Editing a minibinder against a DUF6306 domain-containing protein

Our target is a DUF6306 domain-containing protein from Pseudomonadales.

Target sequence: MTTPQSPLNTPEGQAQLLQDLLSAERAGAKVAGESLQQPCTPEQRQLLEQVRQGEIESCKLLLNCLQHLGLEPNKDTGAFYGKAMAIESLDERLPFIDRGQQWVIRKLREYLPGCQDPLLRSELQRMLLIHEENSAASHA

Starting binder sequence: MSIVAEAIRLLLEKERGESSPIADQYFYLKFAALDREERRRLRAFLSRNPRARRIAERILREQ

Computed backbone of the complex, before any changes:
């Protein structure tokens, strides 16, 4: 059986996915950093530091992908930042942050099976592992 | 290596002519994600390092 090429596997869909992920990861890193300025339990601090590092590393991986494709990275942060920081309580904000991580996991799992570019596959598989580990840590 | 140490390293690499526009965005990401203590440490470094401070200010202005 032959299926149409997924929108994510076209050059336009691939570019849009990487740019959407970059803006989301940028927002996530900023949210985690600003969250660390509030009183945190030791467990919350450890989780936020781990998430922040993972979001920053994911941005690096995405920037490598965009450079490889000859694409200019956007400078957007997107709506996630404002929504996350509007949640005053860390007890409620952390699950919201994790829902963002799970969104990234779903997007990467949807994209990767059809990805044939070795550099994109390597970087995005690394990014997926980071998010899987951080989301697991959110539920520990 | 701490996020502050990594941010400083990116500035020093740029000072030596060893960085790219992607590295500028990476510095900005780390800077935006610093907590209060980390930000204080970066400011202390920049006060002692005028060339790095000018580079950091340029990157932040352009983002």
């Amino acid at each position: 059986m032959t299926t149409p090429q997924s929108p994510l596997n076209t050059p336009e869909g691939q570019a849009q996915l990487l740019q959407d992920l970059l803006s989301a990861e940028r927002a996530g890193a900023k949210v985690a950093g600003e969250s660390l300025q509030q009183p945190c339990t030791p467990e919350q601090r450890q989780l936020l530091e781990q998430v922040r590092q993972g979001e920053i590393e994911s941005c690096k991986l995405l920037l490598n992908c965009l450079q490889h494709l000859g694409l200019e990275p956007n400078k957007d942060t997107g709506a996630f930042y404002g929504k996350a920081m509007a949640i005053e309580s860390l007890d409620e904000r952390l699950p919201f942050i994790d829902r963002g991580q799970q969104w990234v996991i779903r997007k990467l799992r949807e994209y990767l099976p059809g990805c044939q570019d070795p550099l994109l596959r390597s970087e995005l598989q690394r990014m997926l592992l980071i998010h899987e580990e951080n989301s697991a840590a959110s539920h520990a | 290596m701490s996020i502050v140490a990594e941010a400083i390293r990116l500035l020093l690499e740029k000072e030596r002519g060893e960085s790219s526009p992607i590295a500028d965005q990476y510095f900005y990401l780390k800077f935006a994600a610093l907590d209060r203590e980390e930000r204080r440490r970066l400011r202390a470094f920049l006060s002692r390092n005028p060339r790095a401070r000018r580079i950091a200010e340029r990157i932040l202005r352009e983002q």

Everything we say about structure and binding comes from computed predictions, not measurements.

1. We begin with Glu38Gln, in the binder's third helix. The starting design has no reliable pose, so Glu38 has no contacts we can name. The variant is predicted to be a weaker binder. It also lacks a reliable pose, leaving no structural explanation, and the start remains our working design.

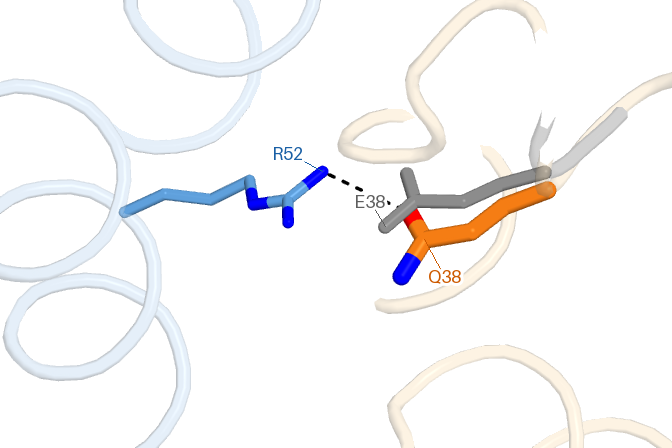
Glu38Gln near the target's Arg52, with the old side chain gray, the new one orange and target residues blue. In every panel, a dashed line is a polar contact in that particular model; some don't hold up in repeat predictions, and the text doesn't count them.

2. Next is Ala32Ile, in the second helix, again with no known contacts beforehand. Predicted affinity improves, and this becomes the working design. The binder now settles into a pose, with Ile32 brushing the target's Arg26 and Lys30. A larger hydrophobic group may suit the carbon stems of those side chains.

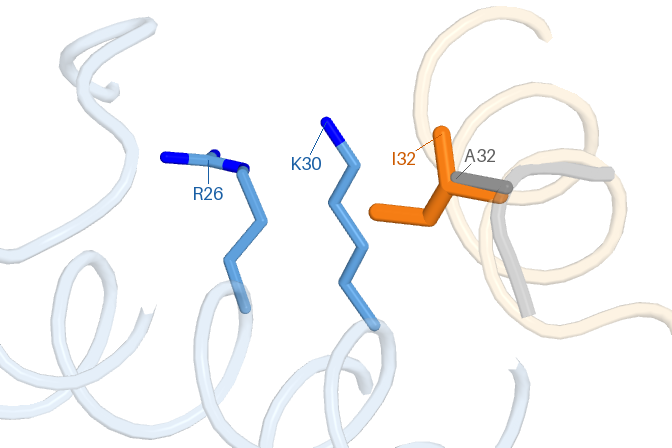
Ala32Ile with the target's Arg26 and Lys30.

3. Ile22Ala shortens a loop residue that packs against the target's Leu63 and Gln67. Predicted binding is on par with the working design, which we retain. Alanine makes no lasting contact, so isoleucine's packing apparently contributes little.

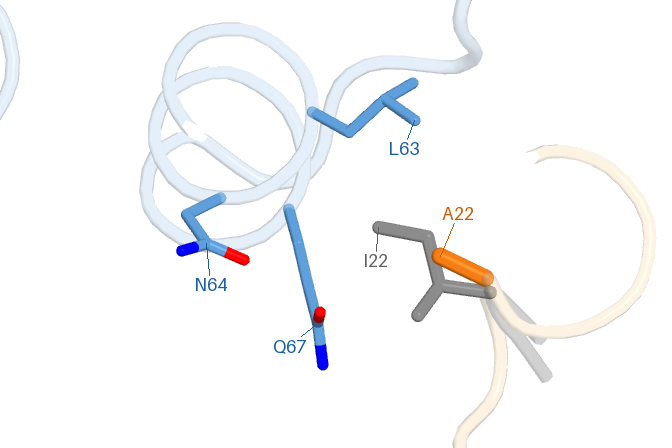
Ile22Ala with the target's Leu63, Asn64 and Gln67.

4. This round pairs Ile32His with Arg36Tyr. Ile32 lightly touches the target's Arg26 and Lys30, while Arg36, in the third helix, grazes its Gln37. We see a decrease in predicted binding and discard both edits. His32 reaches only Lys30, and Tyr36 still grazes Gln37. Histidine may be too polar here, but either edit could be responsible.

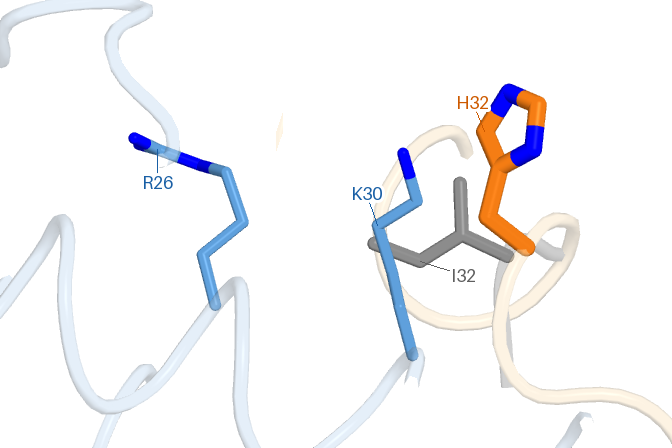
Ile32His with the target's Arg26 and Lys30.

5. Now we combine Ile3Val and Ile22Tyr. Ile3, in the first helix, rests on the target's Arg52 and Ile56, and Ile22 on its Leu63 and Gln67. The modelled grip is about the same, so neither edit stays. Both positions keep their partners, Tyr22 adds the target's Pro73, and the binder's Leu29 picks up the target's Ile56. Extra contacts need not mean better predicted binding.

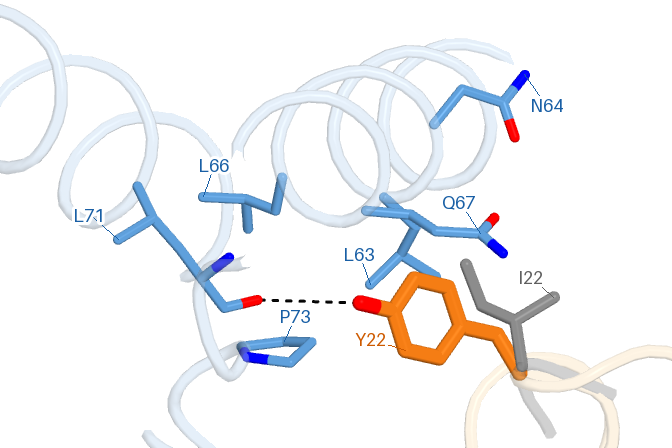
Ile22Tyr with the target's Leu63, Asn64, Leu66, Gln67, Leu71 and Pro73.

6. Asp35Tyr changes the loop between the second and third helices, where Asp35 lightly touches the target's Gly33, Leu36, Gln37, Arg45 and Arg52. This variant is predicted to bind far more weakly, and we drop it. No dependable pose remains. A small acid probably suits the two nearby arginines better than a bulky, neutral ring.

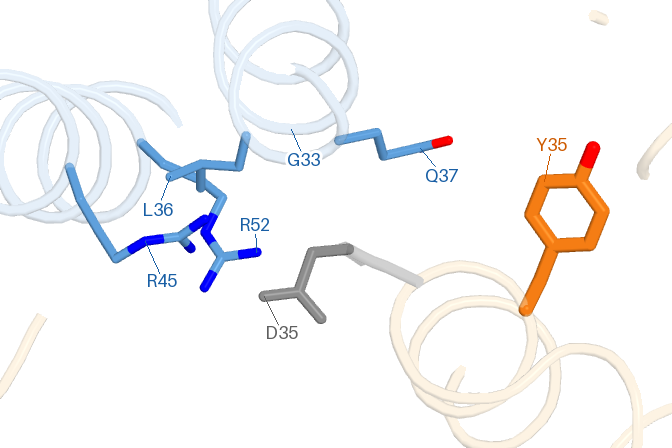
Asp35Tyr, laid onto the earlier design's pose, with the target's Gly33, Leu36, Gln37, Arg45 and Arg52.

7. With Gln25Leu we edit a second-helix residue that lies against the target's Leu63 and Pro73. Predicted affinity declines, so glutamine stays. Leucine holds on to Leu63 but loses Pro73, suggesting that this spot favors glutamine's reach or polar tip.

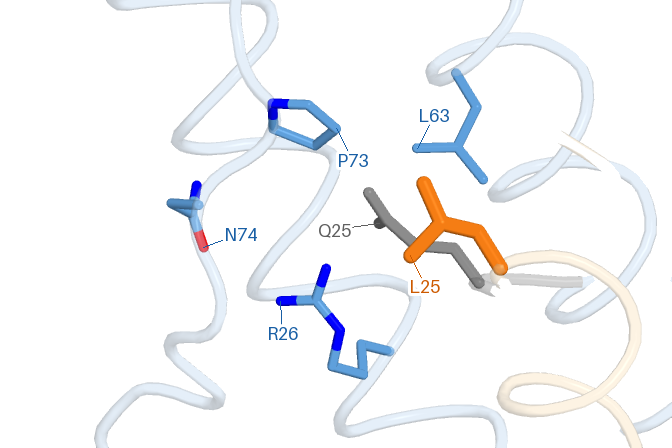
Gln25Leu with the target's Arg26, Leu63, Pro73 and Asn74.

8. We take Ile3Val alone, trimming the side chain that meets the target's Arg52 and Ile56. Computed binding matches the working design, and we keep isoleucine. Valine preserves both contacts, so a slightly smaller hydrophobic group seems sufficient. By inference, Tyr22 also did little in round 5.

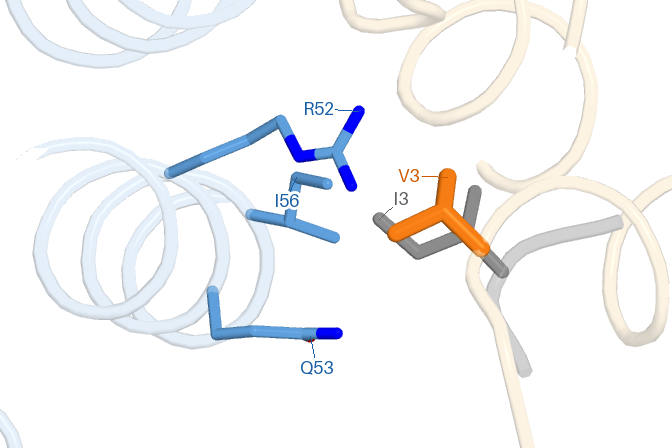
Ile3Val with the target's Arg52, Gln53 and Ile56.

9. Here we make Ala33Gln and Glu62Ser. Ala33, in the second helix, nestles against the target's Ala29, Arg52 and Ile56, with a backbone hydrogen bond to Arg52. Glu62, in the fourth helix, has a backbone hydrogen bond to the target's Lys75. Predicted binding falls steeply, and the pair is rejected. The pose becomes uncertain. Glutamine may crowd alanine's space, though we cannot separate the edits.

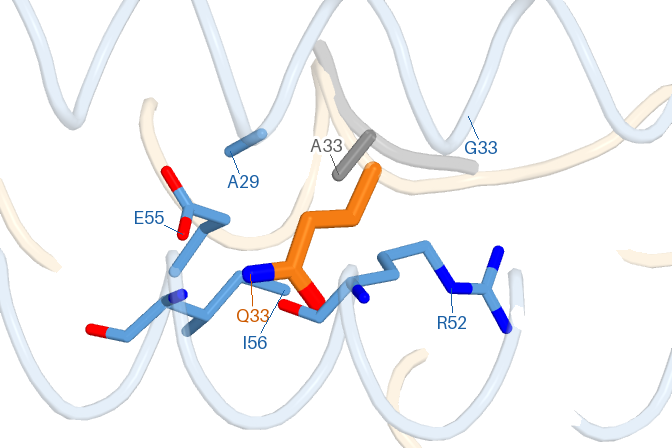
Ala33Gln, laid onto the earlier design's pose, with the target's Ala29, Gly33, Arg52, Glu55 and Ile56.

10. This round joins Asp35Tyr to Gln63Asn. Asp35 sits loosely against the target's Gly33, Leu36, Gln37, Arg45 and Arg52, and the binder's last residue, Gln63, skims the target's Lys75. The predicted grip is far worse, so we keep neither. There is no settled pose. Asp35Tyr did this alone, so we learn little about Asn63.

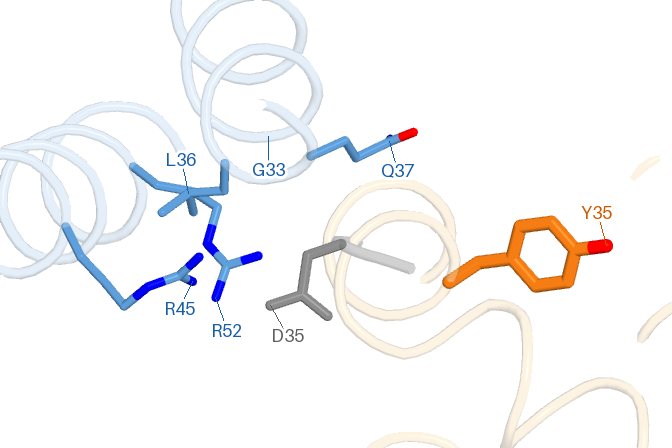
Asp35Tyr, laid onto the earlier design's pose, beside the target's Gly33, Leu36, Gln37, Arg45 and Arg52.

11. Next come Ile3Glu and Arg36Met. Ile3 packs against the target's Arg52 and Ile56, while Arg36 just reaches its Gln37. The variant is a far weaker binder in the prediction and is set aside. Its placement is unreliable. Putting a charge against the hydrophobic Ile56 is a plausible cost, but losing Arg36 may also matter.

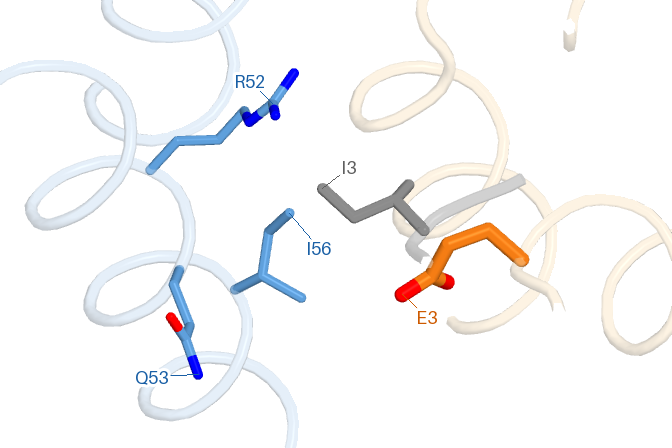
Ile3Glu with the target's Arg52, Gln53 and Ile56.

12. Ala33Tyr puts a ring where a methyl group meets the target's Ala29, Arg52 and Ile56. Predicted affinity drops sharply, and alanine stays. The model no longer places the binder with confidence. Together with round 9, this suggests room for only a small side chain.

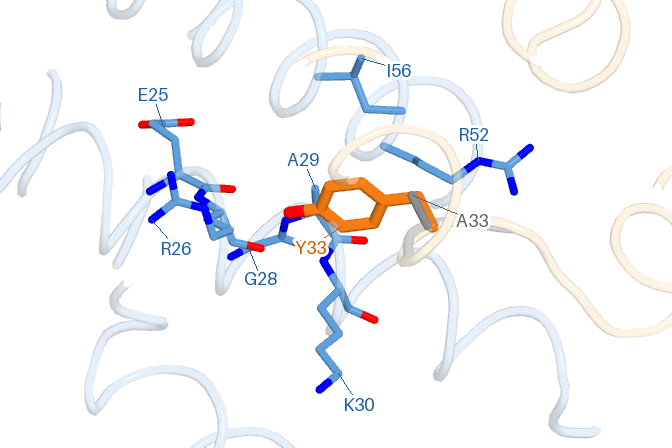
Ala33Tyr, laid onto the earlier design's pose, with the target's Glu25, Arg26, Gly28, Ala29, Lys30, Arg52 and Ile56.

13. In the working design, Glu38 forms a salt bridge with the target's Arg52, and Glu38Asp shortens it by one carbon. Predicted binding is far worse, so we retain glutamate. No trustworthy pose emerges. Since the charge is unchanged, reach probably matters, although aspartate is also less favorable in a helix.

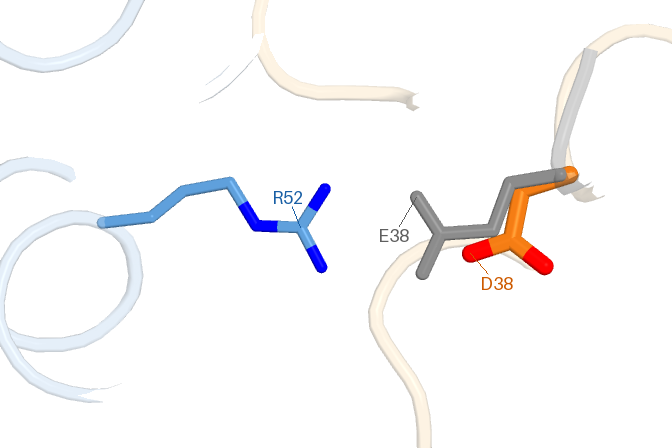
Glu38Asp, laid onto the earlier design's pose, with the target's Arg52.

14. We pair Lys14Phe with Ile32Gly. Lys14, in the first helix, has no persistent target contact, while Ile32 brushes the target's Arg26 and Lys30. Computed binding decreases, and neither edit is kept. Phe14 finds no steady partner, and Gly32 grazes only Lys30. Glycine may cost both packing and helix stability, though its effect is not isolated.

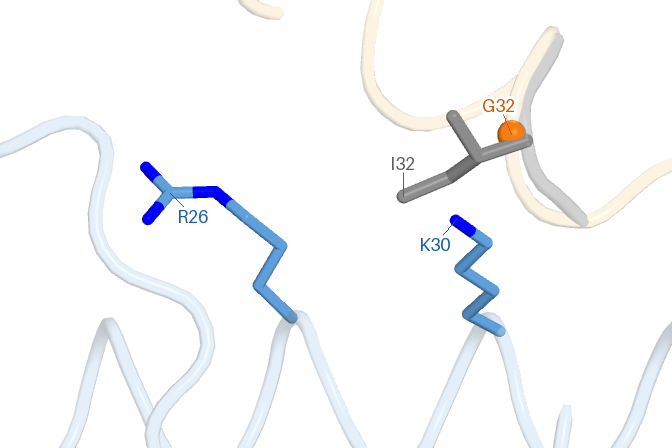
Ile32Gly with the target's Arg26 and Lys30.

15. Leu34Tyr edits a loop residue in light contact with the target's Gly33, Gln37 and Arg52. The binder is predicted to grip far worse, so leucine stays. The pose is again uncertain. Such light contacts explain little, but this short loop may not accommodate a ring.

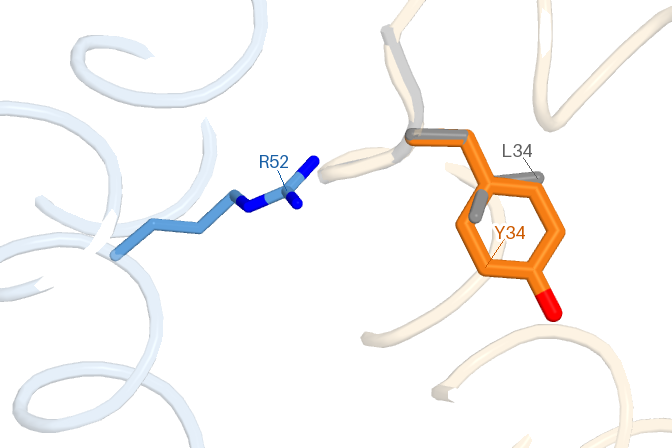
Leu34Tyr with the target's Arg52.

16. Now we try Ile22Phe and Gln63Phe. Ile22 lies on the target's Leu63 and Gln67, and the binder's Gln63 skims the target's Lys75. This variant is predicted to be a far stronger binder and becomes the working design. Phe22 adds the target's Leu66 and Pro73, and Phe63 packs against Lys75. The binder's Pro21 now meets the target's Gln67, and its Gln25 hydrogen-bonds to the target backbone at Pro73 and Asn74. Meanwhile, Ala33 loses the target's Ala29, and Glu62 its backbone bond to Lys75. The rings plausibly cover nonpolar surface, but we cannot credit either alone.

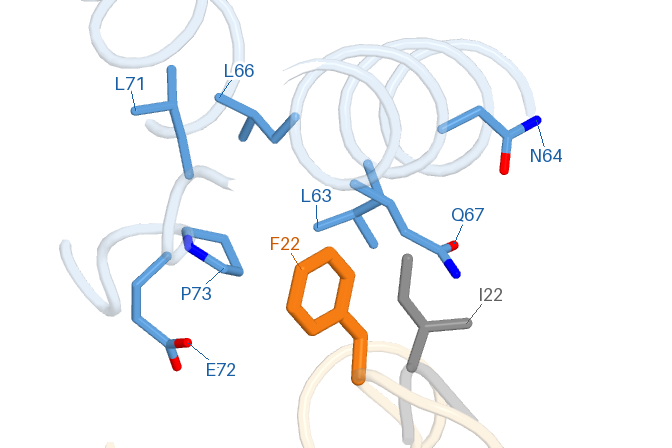
Ile22Phe with the target's Leu63, Asn64, Leu66, Gln67, Leu71, Glu72 and Pro73.

17. Glu38Ile puts a hydrophobic side chain in place of the acid paired with the target's Arg52. Predicted affinity declines steeply, and the edit is dropped. Ile38 has no stable contact, the binder's Ile3 leaves the target's Arg52 and Ile56, and its Pro21 leaves Gln67. New contacts, including a salt bridge from the binder's Asp24 to the target's Lys75, do not compensate. With glutamine and aspartate also faring worse, this position seems to need both charge and length.

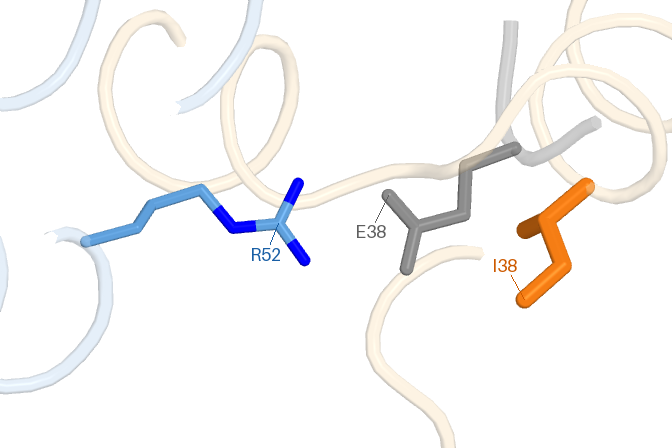
Glu38Ile with the target's Arg52.

18. Phe63Asp swaps the ring resting on the target's Lys75 for an acid. Modelled binding is far worse, so phenylalanine stays. Despite its opposite charge, Asp63 only grazes the lysine. The binder's Glu62 loses its packing and salt bridge there, and its Gln25 loses the bond to the target's Asn74, although Ala33 regains Ala29. The ring probably steadies this end of the interface by lying along the lysine's carbon chain.

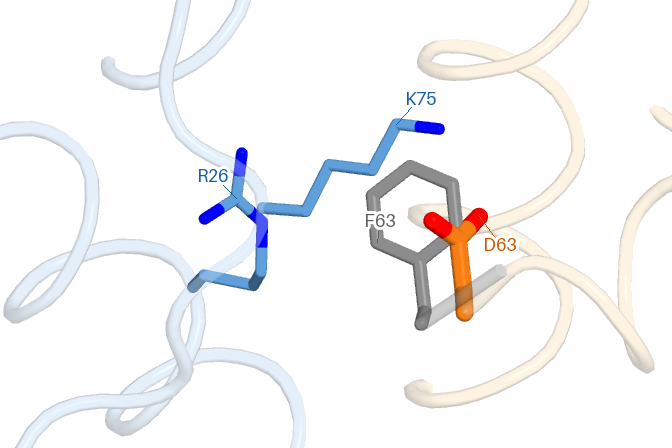
Phe63Asp with the target's Arg26 and Lys75.

The best design is the one from round 16, carrying Ala32Ile, Ile22Phe and Gln63Phe. It has a confidently modelled interface and is predicted to bind far better than the start.

Final binder sequence: MSIVAEAIRLLLEKERGESSPFADQYFYLKFIALDREERRRLRAFLSRNPRARRIAERILREF

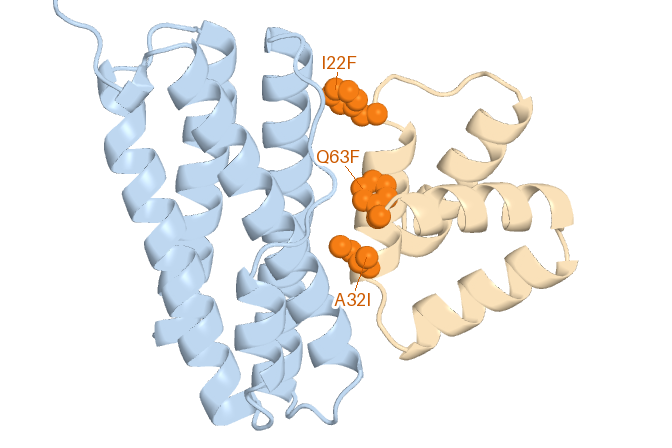
The final complex, with the target pale blue, the binder pale orange and side chains that differ from the start as orange spheres.

So what does this target want? Around its Arg52 and Ile56, the predictions favor isoleucine or valine at binder position 3, a small alanine at 33, and glutamate at 38 for the salt bridge. In the neighboring binder loop they favor Leu34 and Asp35, the latter now paired with the target's Arg45. Ile32 supplies hydrophobic packing against the target's Arg26 and Lys30.

At the other end, they favor Phe22 on the target's Leu63, Leu66, Gln67 and Pro73, together with Phe63 on its Lys75, which also pairs with the binder's Glu62. Gln25 offers a polar tip to the target's backbone. The binder's Tyr26, Tyr28 and Leu29 add packing but are untested.

The predictions argue against bulky rings at binder positions 33 to 35, leucine at 25, and a shorter or uncharged residue at 38. Finally, avoid choosing by charge alone: at the target's Lys75, they favor a ring at position 63 over an acid.